The target is a bacterial transcriptional regulator of the Rrf2 family.

Target sequence: MKVLNKETDYAVRALISLGMKPDGWVSAKVISGEQAIPYQFLRRILQELIRSGLVESKEGAGGGVRLGKNPAEIGVAEVIEIFQGKVQISECMFRKQLCSNRANCVLRHEIMRIERMVSSEFAKVTIGKLIDDLKAVEAMKG

Starting minibinder sequence: GSEEEEEEEVERFFLNELADLYKERREVEKNPGNSFSYYLMKRLVERFIRIFERALRKFLEFVERRRRNS

All structures and outcomes here are computer predictions, with nothing measured in a lab.

## Variant 1: Glu3 and Arg54

In the binder's first helix, Glu3, which grazed target Asn104, became Phe. In its second, Arg54, which touched target Met117 and formed a salt bridge with Glu121, became Tyr. The pair was predicted to be neutral, leaving the starting design as the incumbent. Phe3 met target Arg102 and Cys105, while Tyr54 kept only Met117, hinting that the salt bridge was dispensable.

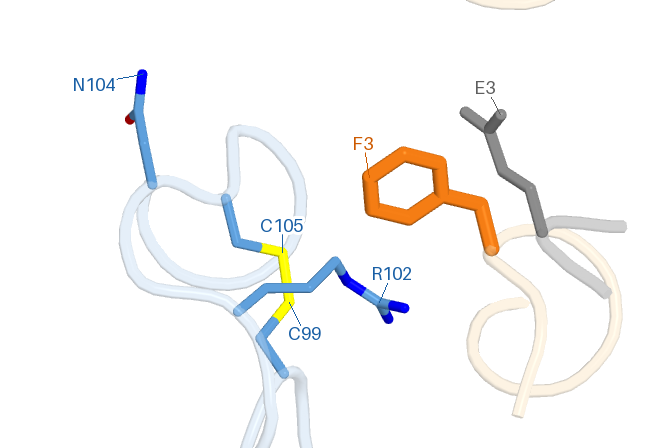
Glu3 (gray) to Phe (orange), with target Arg102, Asn104 and Cys105 in blue. These views use one predicted model apiece and draw its polar contacts as dashes; the description keeps to bonds found in a majority of the models.

## Variant 2: Phe13 and Arg54

Arg54 to Tyr returned alongside Phe13 to Leu, which removed a ring lying against target Ile89 and Cys92. This variant scored about level with the incumbent. Leu13 contacted target Met93 instead, so one hydrophobic contact may have substituted for another.

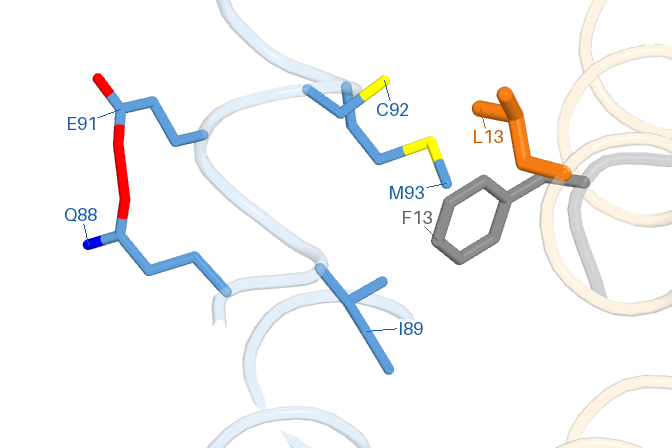
Phe13 to Leu, with target Ile89, Cys92 and Met93.

## Variant 3: Glu6 and Leu44

Glu6, lightly touching target Asn104 and Leu107, became Gln, and Leu44, resting on target Leu4, became Ile. The predicted effect was neutral. Gln6 reached target Leu98, and Ile44 kept Leu4 while adding Leu130, as might suit a hydrophobic site tolerant of different shapes.

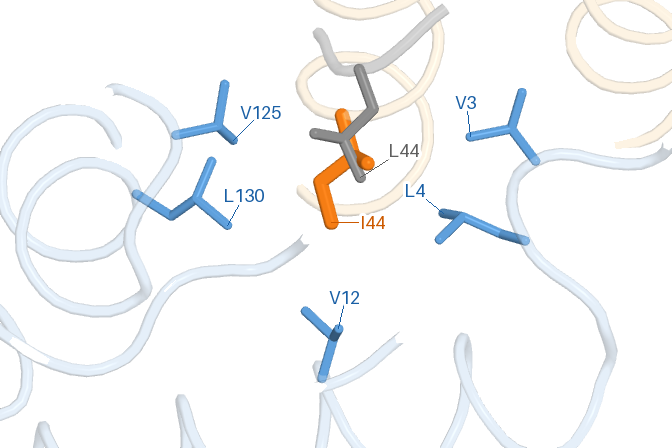
Leu44 to Ile, near target Leu4 and Leu130.

## Variant 4: Phe36, Arg54 and Lys58

The second helix received Phe36 to Met, Arg54 to Ala and Lys58 to Met. On the target, Phe36 had touched Arg13, Ile16 and Leu134, Arg54 had engaged Met117 and Glu121, and Lys58 had leaned on Ile114. Expected to be a stronger binder, this variant became the incumbent.

Met36 kept target Arg13 and Leu134, Ala54 made little contact, and Met58 spanned target Ile114 and Met117. Uncharged methionine plausibly suited that greasy patch better than lysine, though no mutation was tested alone.

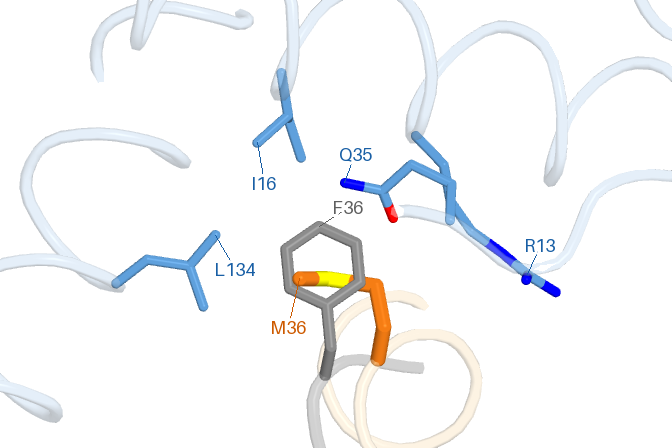
Phe36 to Met, with target Arg13, Ile16 and Leu134.

## Variant 5: Glu6 and Phe48

In the new incumbent, Glu6 touched target Leu98, hydrogen-bonded to the Cys99 backbone and paired with Arg102. Phe48 sat among target Met1, Val3, Ile80 and Phe122. Changing Glu6 to Leu and Phe48 to Met was computed to be unfavorable. Leu6 met target Gln97 and Leu107, and Met48 retained only Val3 and Phe122. Lost polar bonds or a less filled pocket could be responsible.

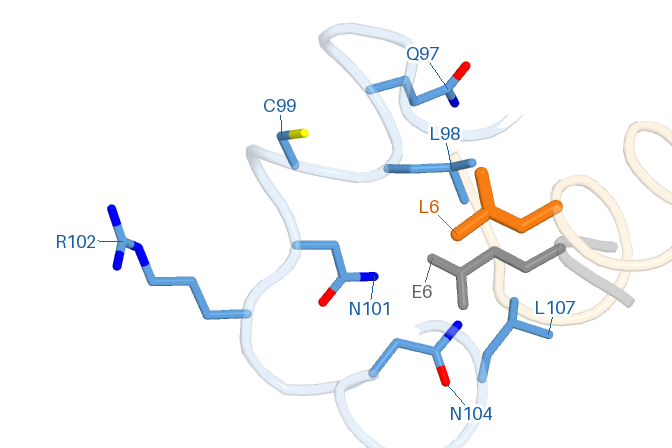
Glu6 to Leu, with target Gln97, Cys99, Arg102 and Leu107.

## Variant 6: Glu24 and Arg65

Glu24, hydrogen-bonded to the backbone of target Val3, became Phe, while Arg65, near the similarly charged target Arg113, became Glu. The variant scored below the incumbent. Phe24 lay against target Leu4, and Glu65 found no stable partner. Losing the hydrogen bond may have outweighed any relief from repulsion.

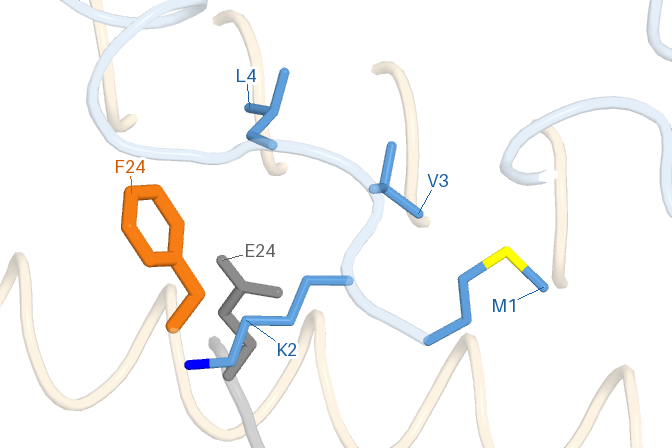
Glu24 to Phe, beside target Met1 through Leu4.

## Variant 7: Glu24 and Arg47

Glu24 to Gln altered the same contact with target Val3, and Arg47 to Tyr replaced a residue lying on target Val125. Together they were predicted to be beneficial, and both were carried forward.

Gln24 hydrogen-bonded to the backbones of target Met1 and Val3 and touched Lys2, while Tyr47 stayed on Val125. An amide can both donate and accept hydrogen bonds, which probably suited this exposed backbone, although the tyrosine may also have contributed.

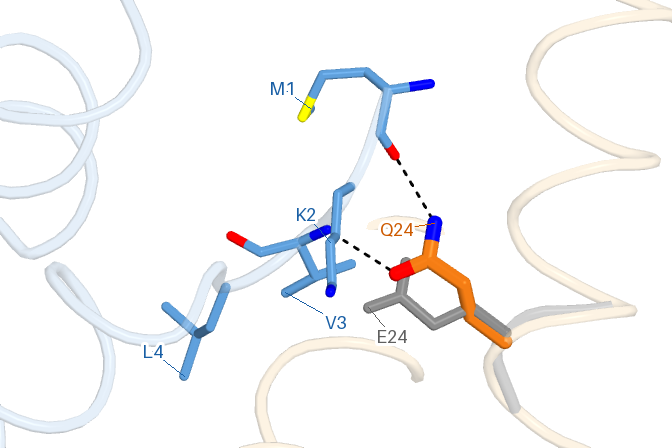
Glu24 to Gln, beside target Met1 through Leu4.

## Variant 8: Glu7 and Leu40

Glu7, at the edge of target Leu107, became Arg, and Leu40, against target Val12, became Phe. The result was expected to be a weaker binder. Arg7 remained peripheral, whereas Phe40 spread across target Asp9, Val12, Arg13 and Ile16. Binder Ser37 lost its hydrogen bond to target Asp9, so the ring may have crowded its neighbors.

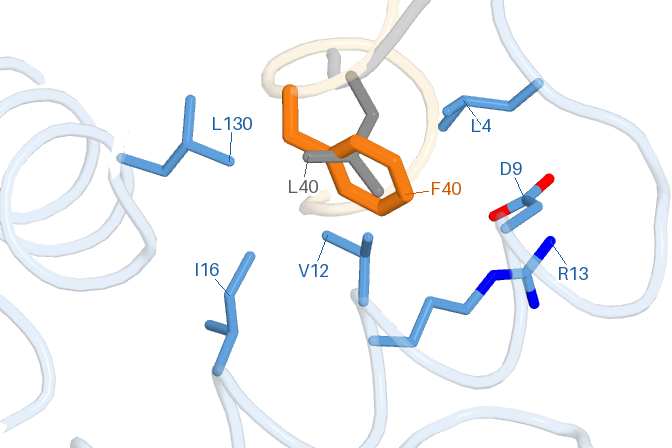
Leu40 to Phe, with target Asp9, Val12, Arg13 and Ile16.

## Variant 9: Gln24, Tyr39 and Phe48

Gln24 to Arg and Phe48 to His changed the backbone-binding amide and the pocket ring. Tyr39 to Ser replaced a residue that covered target Leu134 and hydrogen-bonded to the Leu130 backbone. The combination was predicted to be deleterious. Arg24 and Ser39 scarcely reached the target, and His48 kept only target Phe122. Any of these losses could have mattered.

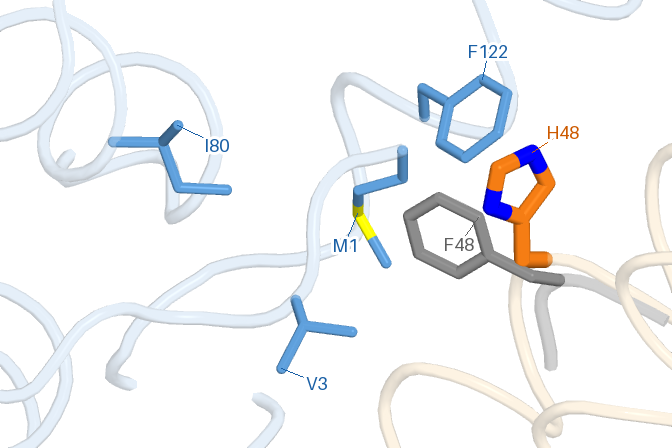
Phe48 to His, among target Met1, Val3, Ile80 and Phe122.

## Variant 10: Asn34 and Leu44

Asn34, a binder loop residue skimming target Arg13 and Ala36, became Tyr. Leu44, now touching target Leu4 and Val76, became Ile. The computed effect was neutral. Tyr34 made no lasting contact, and Ile44 settled against target Val3, Val76 and Leu130, again suggesting an adaptable site.

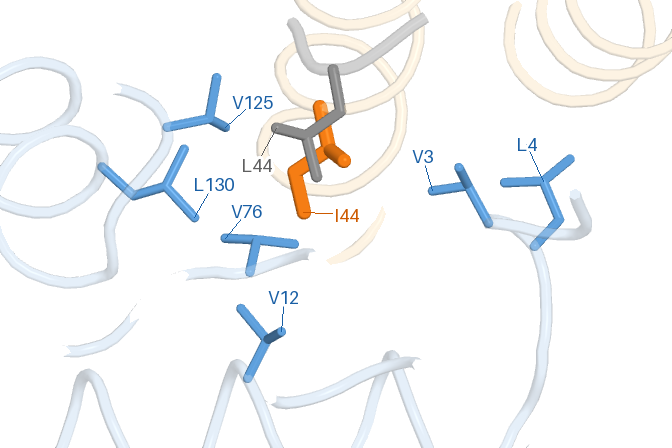
Leu44 to Ile, with target Val3, Leu4, Val76 and Leu130.

## Variant 11: Glu6, Gln24 and Ile51

Glu6 to Asn and Gln24 to His altered the polar links around target Cys99 and Val3. Ile51 to Gly removed a side chain nestled against target Val118, Glu121 and Phe122. This variant scored far below the incumbent.

Asn6 bonded to target Asn104 instead, His24 touched Val3 without the backbone bonds, and Gly51 made little contact. Glycine probably left a cavity and may have loosened the helix, compounding the polar losses.

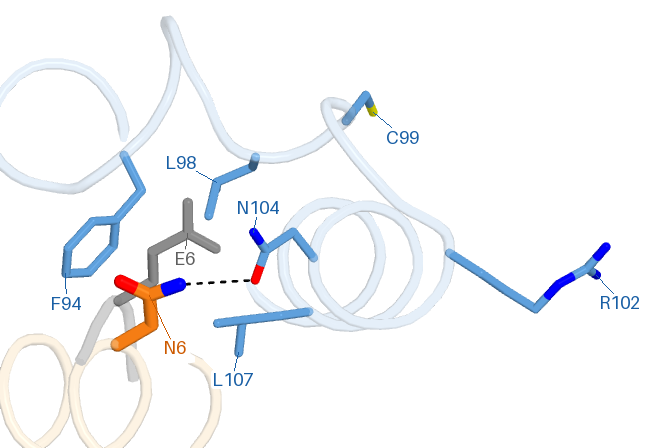
Glu6 to Asn, with target Cys99, Arg102 and Asn104.

## Variant 12: Met36 and Leu44

Met36, between target Arg13 and Leu134, became His, and Leu44, on target Leu4 and Val76, became Val. The variant was expected to bind about as well as the incumbent. His36 kept target Leu134 and hydrogen-bonded to Glu138, while Val44 touched target Val3, Val76 and Leu130. Binder Glu6 lost its contacts, suggesting they were either nonessential or compensated for.

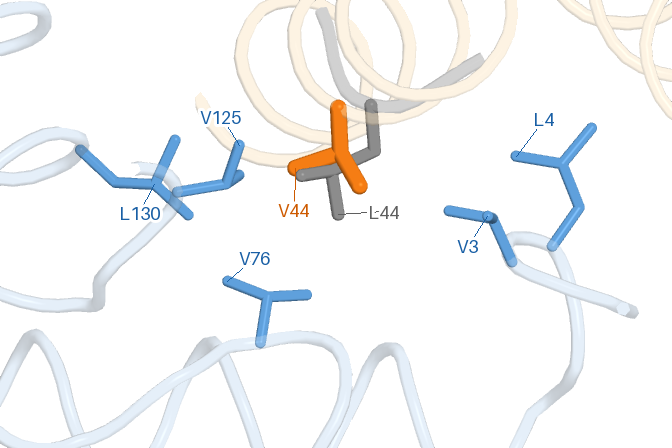
Leu44 to Val, with target Val3, Val76 and Leu130.

## Variant 13: Tyr39 and Met58

Tyr39 to Arg replaced the partner of target Leu130 and Leu134, and Met58 to Asp that of target Ile114 and Met117. The pair was computed to be unfavorable. Arg39 formed a salt bridge with target Glu138 but approached Lys141, while Asp58 paired with target Arg113 but approached Glu110. Salt bridges beside like charges seem a poor trade for hydrophobic packing.

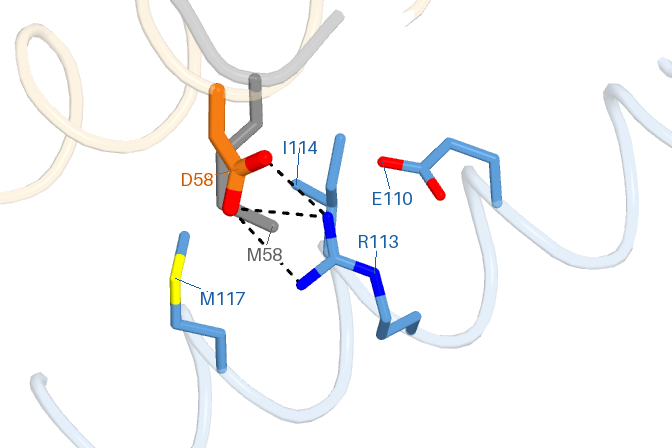
Met58 to Asp, with target Glu110, Arg113, Ile114 and Met117.

## Variant 14: Glu7, Phe48 and Phe62

Peripheral Glu7 became Gln, and two rings became Leu: Phe48 in its pocket, and Phe62 over target Val106, Leu107 and Glu110. Weaker binding was predicted. Gln7 stayed marginal, Leu48 lost target Met1 and Ile80, and Leu62 lost target Val106. Leucine may have been too small to cover these surfaces.

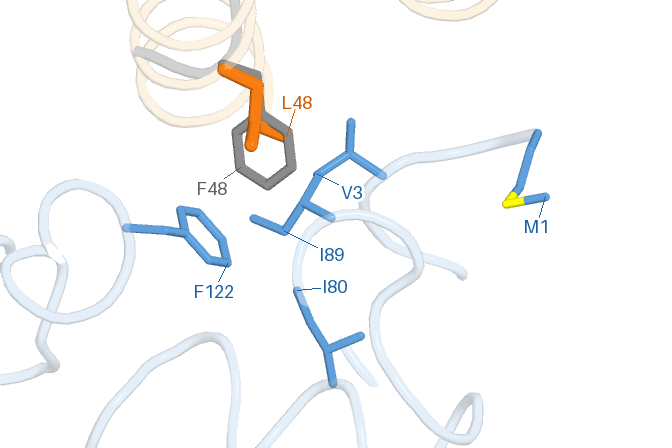
Phe48 to Leu, among target Met1, Val3, Ile80 and Phe122.

## Variant 15: Phe48, Ala55 and Arg65

The pocket's Phe48 became Tyr, and Arg65, near target Arg113, became Lys. Ala55, just brushing target Ile114, Met117 and Val118, became Met. The trio was predicted to be strongly deleterious.

Tyr48 lost target Ile80, Lys65 had no consistent partner, and Met55 pressed against target Ile89, Ile114, Glu115 and Val118. A hydroxyl in a nonpolar pocket, or bulk where the helices approach closely, could have spoiled the fit.

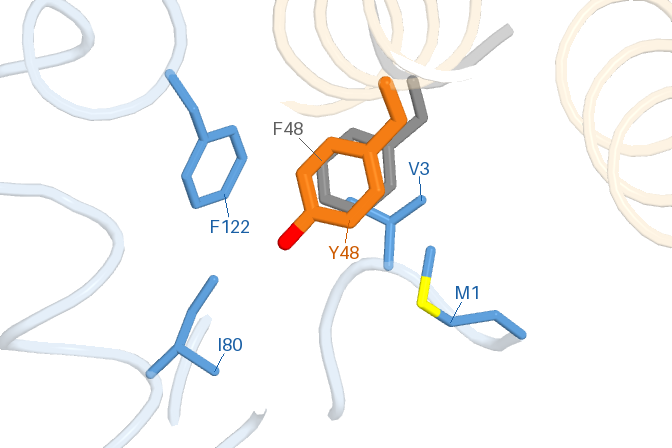
Phe48 to Tyr, among target Met1, Val3, Ile80 and Phe122.

## Variant 16: Leu40, Met41 and Leu44

Leu40 to Gln, Met41 to Glu and Leu44 to Phe changed a cluster covering target Val3, Leu4, Val12 and Val76. The variant scored below the incumbent. Phe44 gained contacts, but Gln40 shifted to target Ile16, and Glu41 sat near the negative target Asp9. Repulsion and lost hydrophobic coverage are plausible causes.

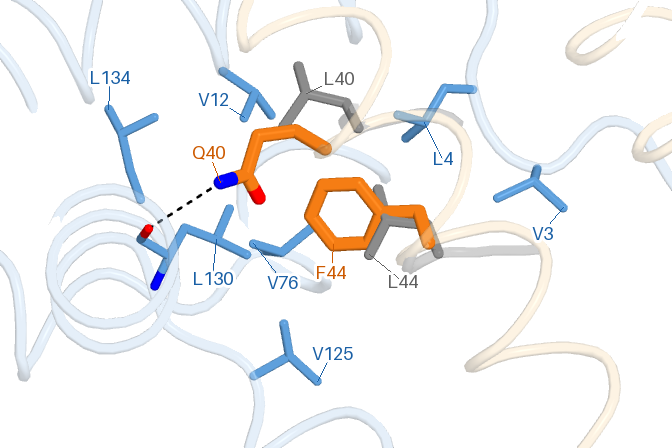
Leu44 to Phe and Leu40 to Gln, with target Leu4, Val12, Val76 and Leu130.

## Variant 17: Tyr47, Ala55 and Phe62

Tyr47, on target Val125, reverted to Arg. Ala55, near target Ile114 and Val118, became Leu, and Phe62, over target Val106, Leu107 and Glu110, became Tyr. A much weaker binder was expected.

Arg47 and Tyr62 kept their positions' contacts, Tyr62 added a hydrogen bond to the target Leu107 backbone, and Leu55 engaged target Ile114 and Val118. These contacts do not explain the drop. Some first-helix packing was lost, however, and the parallel with variant 15 suggests that position 55 had little room.

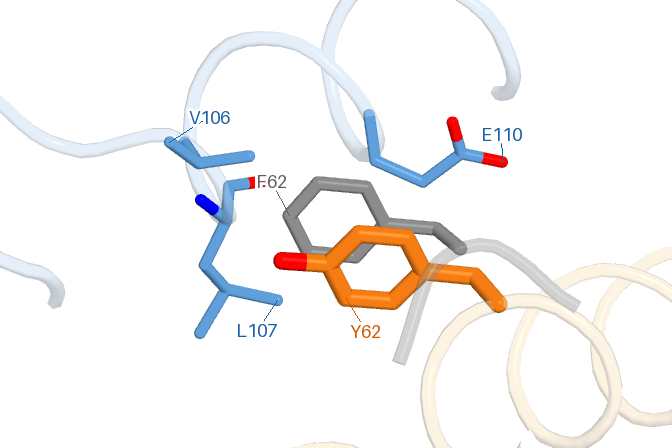
Phe62 to Tyr, with target Val106, Leu107 and Glu110.

## Variant 18: Met36 and Met58

Met36, on target Arg13 and Leu134, reverted to Phe, and Met58, on target Ile114 and Met117, reverted to Lys. This was computed to be unfavorable. Both kept those partners, and Phe36 added target Ile16 and Gln35. At least one methionine therefore seems useful, perhaps because Met58 avoids placing a charge against a nonpolar surface.

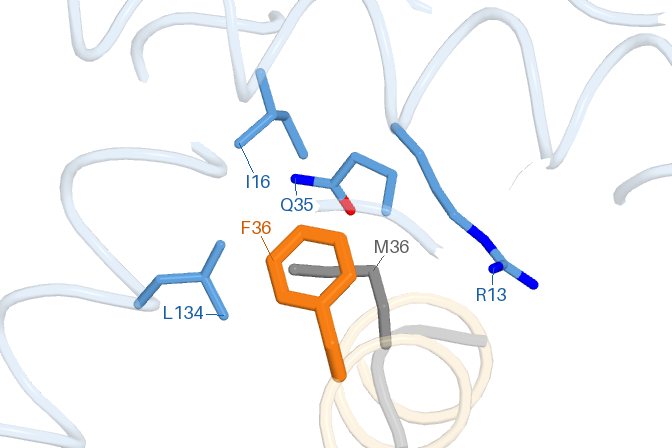
Met36 to Phe, with target Arg13, Ile16, Gln35 and Leu134.

## Variant 19: Glu6 and Tyr39

Glu6 to Leu replaced the partner of target Leu98, Cys99 and Arg102, while Tyr39 to Phe removed the hydroxyl bonded to the target Leu130 backbone. The pair was predicted to be deleterious. Leu6 made only glancing contacts, and Phe39 lay against target Asp133 and Leu134. Missing polar bonds at either site were the likely cost.

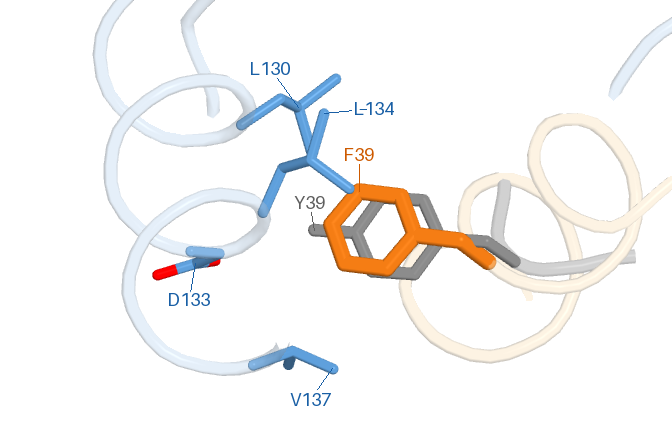
Tyr39 to Phe, with target Leu130, Asp133 and Leu134.

## What this target wants

The best design was variant 7, which scored far above the start. It carried Glu24 to Gln, Phe36 to Met, Arg47 to Tyr, Arg54 to Ala and Lys58 to Met.

Final sequence: GSEEEEEEEVERFFLNELADLYKQRREVEKNPGNSMSYYLMKRLVEYFIRIFEAALRMFLEFVERRRRNS

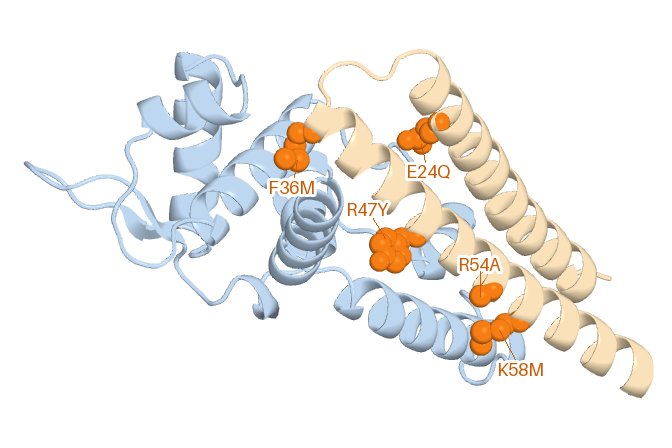
The final complex, with the target pale blue, the binder pale orange and the mutated side chains as orange spheres.

The predictions favor a hydrophobic face along the binder's second helix. Phe48 and Ile51 gather around target Phe122, Leu40 and Met41 cover target Val3, Leu4 and Val12, and Met58, Phe59 and Phe62 follow the target helix from Val106 to Met117. Met36 and Tyr47 belong to the favored combination, while position 44 appears to accept Leu, Ile or Val. Around this face, the predictions favor hydrogen bonds to the target backbone from Gln24, Tyr39 and, less certainly, Glu6.

They disfavor replacing Phe48, enlarging Ala55, stripping Ile51 to glycine, or placing charges at positions 41 and 58. Because mutations came in groups, these preferences remain inferences, but a close fit with matching chemistry appears to matter more than extra contacts.